User: The target is a helix-turn-helix protein from Thiocapsa.

Target sequence: MEKTRSHEIGSRIREARTRHGWTLDELSLCTDRAITPSRLANYEHGIRRPGIEEAEALADAFGDVSAAWILTLDEERRSDAGSCLTSI

Starting binder: SEYLEILEFIIRELKEILKMYQQGDKEEYLKKLRELRRFLEEEVEQMEDEEHKNAIKVIIQQLRFMEGEEDPEEYFEDLFEFIEYYIEELQ

Folding the sequences together gives this model.
């Protein structure tokens, strides 16, 4: 499988999700179901690229990365507000 | 290969199920979704290749989510993308 920008984006999403110990369904719930588990699976496999709004929703859910980092526009991870599960 | 045959079977079944959904045959498409999922749950246990098993497990999980969704339309789109991607990888 060729390494593409979409695969790197997917790898970063998977990295952030597994760091939180979340399933795809739990991540979907943390986006207030704005992004389905099926769509997240396709993002993580590099099959579909998230748009700006989806990257922002993911960053808000994770709380420890930015949308720019998710989209490979920034190399530094950063923590914003706490993640969905830690803020509950 | 057996994996390719399974992926092609899933595509054909999902196309028929989508038609049932579009026709408003709600009980029928849900019945067919459950049947497809149960079939794949049995098939995945017979598979030896871990990457192939993992792909089938993703499909199984998405089918489970679809059974609980009021509007499964996005899942059909995403599943077709997923399966066609892996069929292309085999060719």
């Amino acid at each position: 499988m060729e390494k593409t920008r979409s695969h790197e984006i997917g790898s970063r999403i998977r990295e952030a999700r597994t760091r939180h110990g979340w399933t795809l369904d739990e991540l979907s719930l943390c986006t207030d179901r704005a992004i389905t588990p099926s769509r997240l699976a396709n993002y993580e496999h590099g099959i579909r690229r998230p748009g700006i709004e989806e990257a922002e929703a993911l960053a808000d859910a994770f709380g420890d990365v930015s949308a720019a980092w998710i989209l490979t526009l920034d190399e530094e991870r950063r923590s914003d507000a706490g993640s969905c599960l830690t803020s509950i | 290969s057996e994996y390719l045959e399974i992926l092609e079977f899933i595509i054909r079944e999902l196309k028929e199920i989508l038609k049932m959904y579009q026709q408003g045959d709600k009980e029928e498409y849900l019945k067919k979704l459950r049947e497809l999922r149960r079939f794949l749950e049995e098939e995945v246990e017979q598979m030896e290749d871990e990457e192939h098993k993992n792909a089938i497990k993703v499909i199984i999980q998405q089918l489970r989510f679809m059974e609980g969704e009021e509007d499964p339309e996005e899942y059909f789109e995403d599943l077709f993308e997923f399966i066609e991607y892996y069929i292309e990888e085999l060719q």

Model: All structures and outcomes here are computed, not measured, so real binding may differ.

User: What's the binding verdict on Phe65Leu + Glu74Tyr?

Model: Unfavorable: weaker predicted binding. On the binder's third helix, Leu65 keeps phenylalanine's packing against target Asp25 and Pro37. On the fourth, Glu74 hydrogen-bonds to target Thr36 and pairs with Arg39, whereas Tyr74 only grazes Ser38. Binder Glu77 also loses its salt bridge to Arg39, so lost charge pairing is a plausible cause.

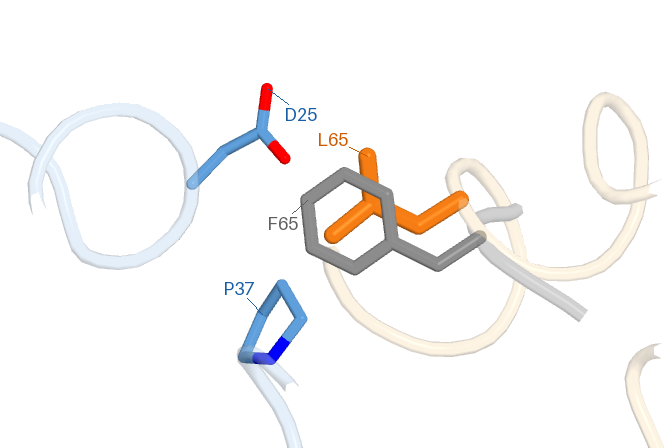
Phe65Leu beside target Asp25 and Pro37, with the old side chain gray, the new one orange and target residues blue. The close-ups each come from a single predicted structure, whose polar contacts are dashed; only those that persist from model to model count as bonds in the text.

User: Would Glu74Tyr + Asp78Thr bind more weakly or more strongly than the running best?

Model: Much more weakly, the predictions suggest, with no reliable placement on the target. Asp78, on the fourth helix, hydrogen-bonds to target Ser38 and Arg39 and forms a salt bridge with that arginine. Both replacements are neutral, which probably leaves Arg39 short of partners.

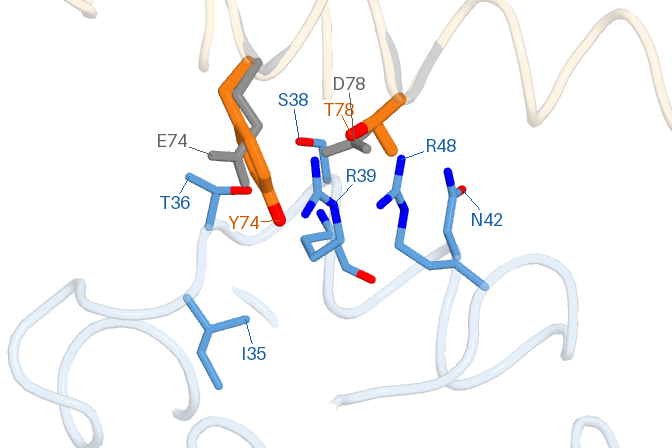
Asp78Thr + Glu74Tyr laid onto the earlier pose, near target Thr36, Ser38 and Arg39.

User: Is the effect of Glu74Asp + Tyr75Gln + Asp78His on affinity positive, negative or null?

Model: Strongly negative in the model, and the pose is uncertain. Asp74 keeps the charge with less reach, Gln75 removes a ring resting on target Ser38, and His78 removes an acid facing Arg39. Their shares can't be separated.

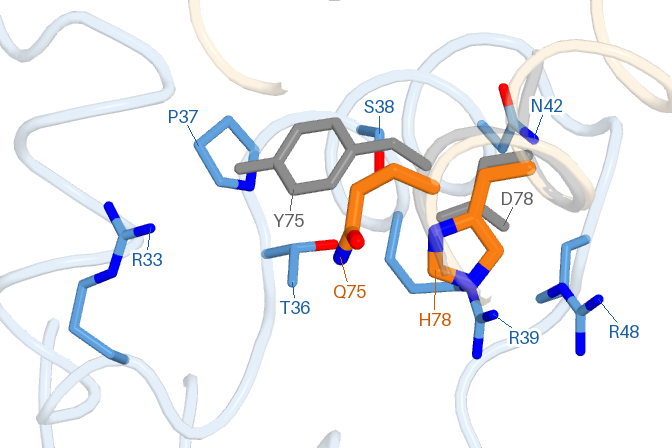
Asp78His + Tyr75Gln laid onto the earlier pose, near target Ser38 and Arg39.

User: Does Asp78Tyr + Glu81Leu + Tyr85Met strengthen binding?

Model: No, predicted binding gets far weaker, without a dependable pose. Further along the fourth helix, Glu81 hydrogen-bonds to target Asn42 and pairs with Arg48, while Tyr85 hydrogen-bonds to His7 and leans on Ile47. Replacing both along with Asp78 may strip too much polar contact from an arginine-bearing surface.

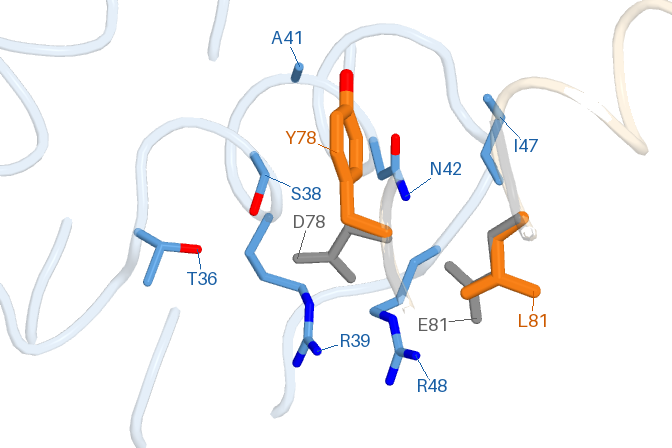
Asp78Tyr + Glu81Leu laid onto the earlier pose, near target Arg39, Asn42 and Arg48.

User: Is Tyr75Asp + Asp78Glu + Tyr85Met an upgrade over the running best?

Model: No, it's a large predicted downgrade, with no trustworthy pose. Glu78 stays acidic, but its extra length may not suit the hydrogen bonds around target Ser38 and Arg39. Losing both tyrosines could matter as much.

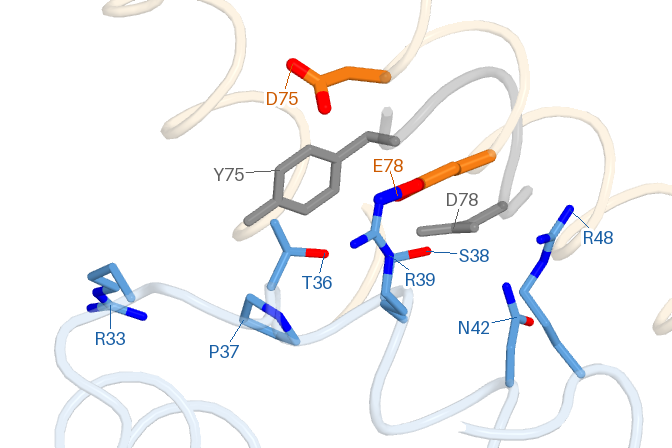
Asp78Glu + Tyr75Asp near target Ser38 and Arg39.

User: What's the verdict on Glu42Ile + Ala55Ile?

Model: Favorable: stronger predicted binding, making this candidate the running best. Binder position 42, on the second helix, has no steady target contact before or after. On the third helix, Ile55 just brushes target His45, where alanine made no lasting contact. That hardly explains the gain, which might come from packing within the binder.

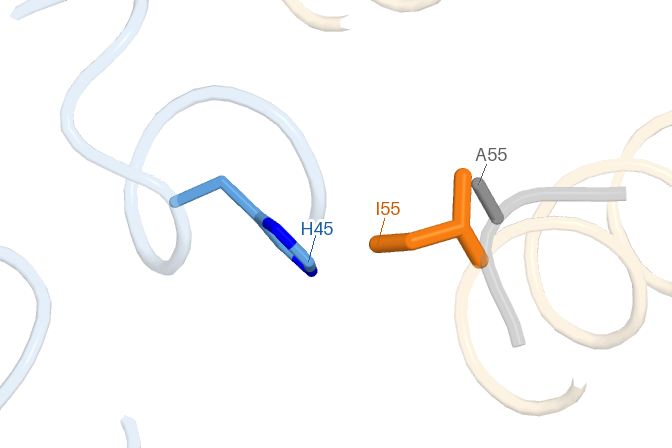
Ala55Ile beside target His45.

User: Would Ile55Phe + Glu77Ala + Phe82Met bind more weakly or more strongly?

Model: Far more weakly, by prediction, and the model cannot settle on a pose. Ala77 gives up a salt bridge to target Arg48, and Met82 replaces a fourth-helix ring lying against Asn42, His45 and Ile47. Phe55 adds bulk near His45. Any of these could be responsible.

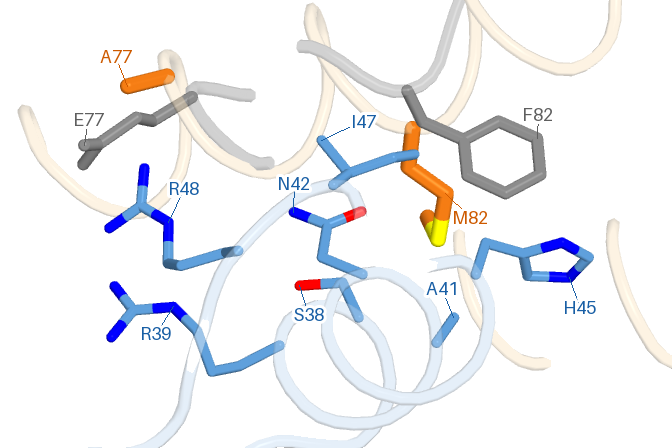
Phe82Met + Glu77Ala near target Asn42, His45, Ile47 and Arg48.

User: Is the effect of Tyr75Asp alone positive, negative or null?

Model: Negative for predicted affinity. Asp75 still packs on target Ser38 and adds hydrogen bonds to it and Thr36. However, binder Glu74 loses its hold on Thr36 and Arg39, and Glu77 its salt bridge to Arg48. The new bonds seem to come at their neighbors' expense.

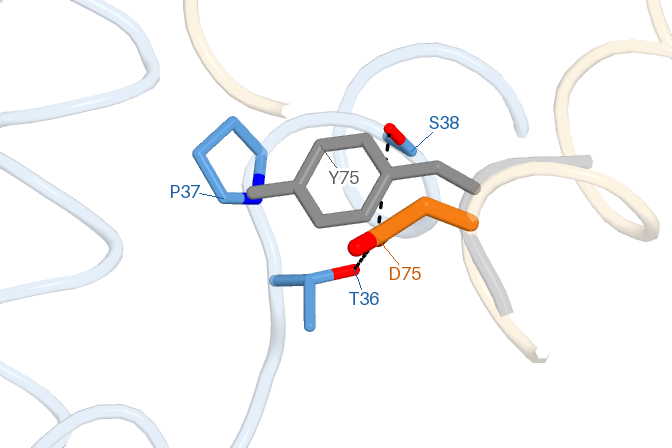
Tyr75Asp beside target Thr36, Pro37 and Ser38.

User: Does Tyr75His strengthen binding?

Model: No, modelled binding gets much weaker, and no convincing pose emerges. Histidine is aromatic, but smaller and more polar than the tyrosine resting on target Ser38. Since aspartate also falls short, the position may need tyrosine's larger hydrophobic surface.

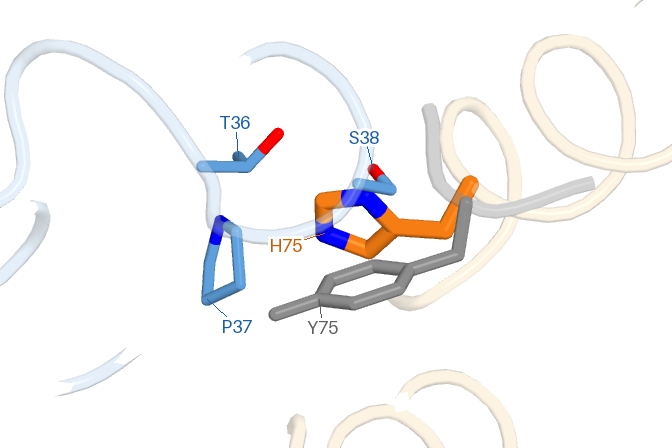
Tyr75His laid onto the earlier pose, near target Thr36, Pro37 and Ser38.

User: Is Gln62Met + Glu89Ser an upgrade?

Model: No, it's a predicted downgrade. On the third helix, Gln62 hydrogen-bonds to the backbone of target Ser38, and Met62 keeps only the packing. Near the binder's end, Ser89 loses glutamate's faint contact with target Lys3. The missing hydrogen bond seems the likelier cause.

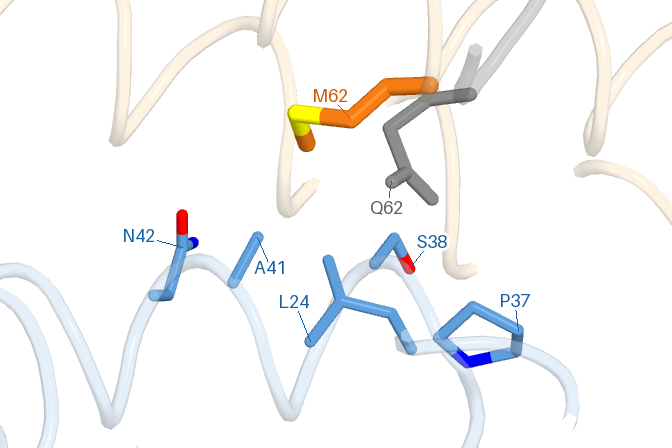
Gln62Met near target Pro37, Ser38 and Ala41.

User: What's the verdict on Phe82Asp + Tyr85Asn?

Model: Very unfavorable: much weaker predicted binding, with the placement in doubt. Both binder rings lie against target Ile47, with Phe82 also covering Asn42 and His45 and Tyr85 bonding to His7. Small polar side chains probably cannot cover this partly hydrophobic patch.

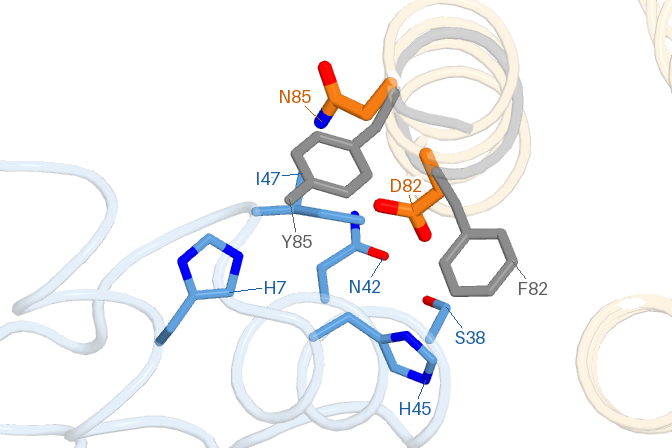
Phe82Asp + Tyr85Asn laid onto the earlier pose, near target His7, His45 and Ile47.

User: Would Gln62Asp bind more weakly or more strongly?

Model: More strongly, the model expects, and it becomes the running best. Asp62 keeps the hydrogen bond to target Ser38's backbone and also bonds to its side chain. A short acid suits this spot near the start of a target helix, where backbone amides tend to be exposed. The pose shifts too: binder Val58 now packs on Pro37 and Ser38, and Gln61 on Asp25, while Phe65 leaves Asp25 and Glu74 loses its Thr36 bond and Arg39 packing.

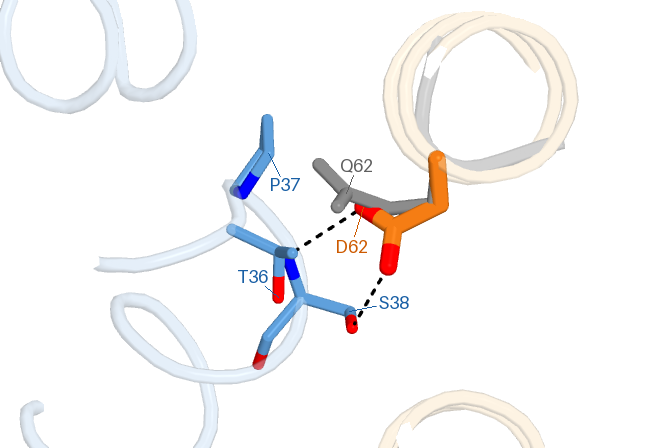
Gln62Asp beside target Thr36, Pro37 and Ser38, with the old binder laid onto the new pose.

User: Is the effect of Phe65Ser positive, negative or null?

Model: Negative, as computed. In the shifted pose, Phe65 rests on target Arg33 and Thr36, while serine makes no steady contact, probably because it is too small. Binder Glu77 gains a salt bridge to Arg48, but that doesn't compensate.

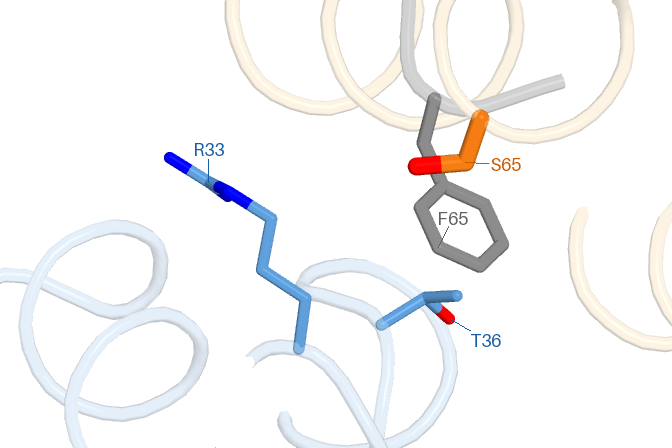
Phe65Ser beside target Arg33 and Thr36.

User: Does Leu79Phe strengthen binding?

Model: No, predicted binding gets far weaker. Either side chain at this fourth-helix position only skims target Ser38, and binder Glu77 gains a salt bridge to Arg48, so the contacts don't explain the drop. The ring might crowd the binder's own core.

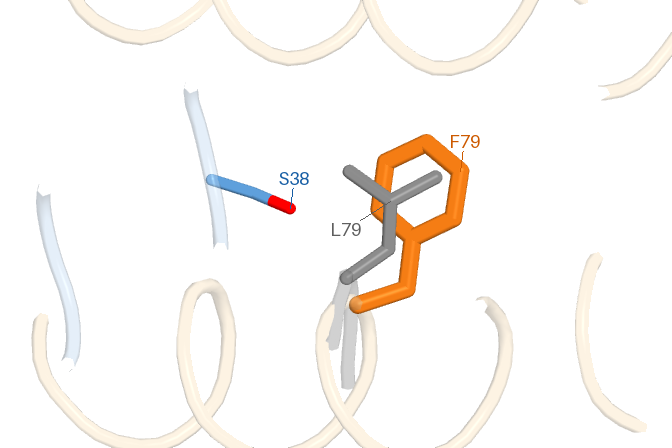
Leu79Phe beside target Ser38.

User: Is Phe65Ile + Glu69Arg + Glu81Leu an upgrade?

Model: Yes, it's a predicted upgrade and the new running best. Ile65 keeps the packing on target Arg33 and Thr36 and adds Pro37. In a binder loop, Arg69 hydrogen-bonds to Arg33's backbone, where glutamate had no steady contact. Leu81 trades the Arg48 salt bridge for light contact with Asn42 and Ile47, while binder Asp78 gains a hydrogen bond to Asn42 and packing on Arg48. No one swap can claim the credit.

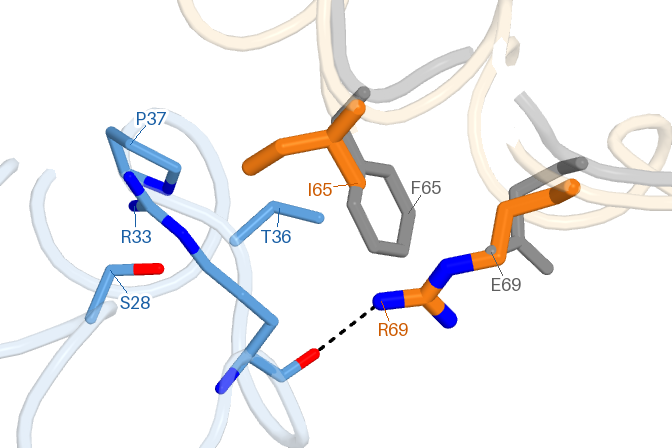
Phe65Ile + Glu69Arg near target Arg33, Thr36 and Pro37.

User: What's the verdict on Val58Ala + Asp62Glu + Asp78Arg?

Model: Very unfavorable: far weaker predicted binding, with no credible pose. Ala58 shrinks the side chain against target Pro37 and Ser38, and Glu62 lengthens the acid bonded to Ser38. Arg78 puts a positive charge where aspartate pairs with both Arg39 and Arg48, so repulsion probably contributes.

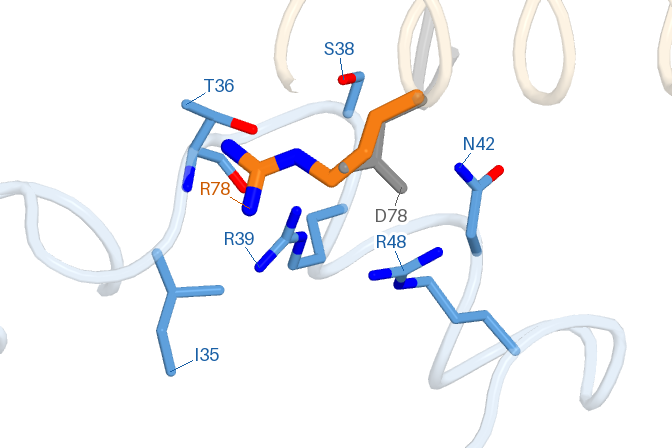
Asp78Arg laid onto the earlier pose, near target Arg39, Asn42 and Arg48.

User: Which design comes out best?

Model: The one carrying Glu42Ile + Ala55Ile + Gln62Asp + Phe65Ile + Glu69Arg + Glu81Leu. It is predicted to bind far better than the starting binder, and the model is confident in its interface.

Final sequence: SEYLEILEFIIRELKEILKMYQQGDKEEYLKKLRELRRFLEIEVEQMEDEEHKNIIKVIIQDLRIMEGREDPEEYFEDLFLFIEYYIEELQ

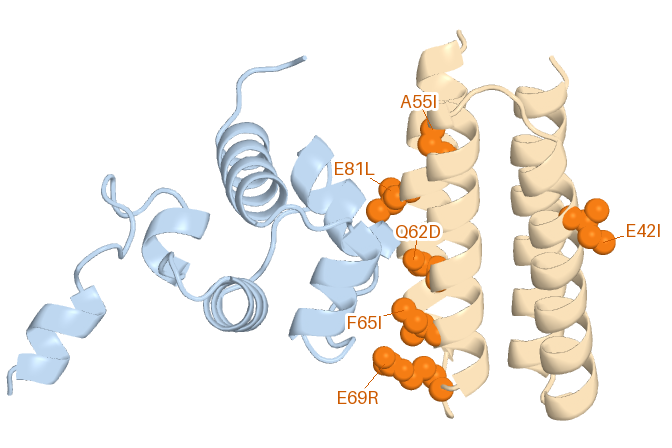
The final complex, with the target pale blue, the binder pale orange and side chains that differ from the start as orange spheres.

User: What does this target want from a binder?

Model: The predictions favor short acids on the third and fourth helices. Binder Asp62 hydrogen-bonds to target Ser38, the clearest gain from a single swap. Asp78 pairs with target Arg39 and Arg48 and bonds to Asn42. Every candidate replacing it fares far worse, though each carries other swaps too.

Around these, the predictions favor hydrophobic packing, with binder Val58 on target Pro37 and Ser38, and a sizeable side chain such as Ile65 on Arg33, Thr36 and Pro37. Aromatic rings line the fourth helix: Tyr75 on target Thr36, Phe82 on Ser38 and Ala41, Tyr85 on His45 and Ile47, and Tyr86 packing on and hydrogen-bonding to His45. At the edge, binder Gln61 meets target Asp25, and Arg69 reaches Arg33's backbone.

They disfavor serine at binder position 65, aspartate or histidine at 75, phenylalanine at 79, and small polar residues at 82 and 85 together. An added hydrogen bond or salt bridge is no guarantee of better predicted binding, especially when packing or neighboring contacts are lost with it.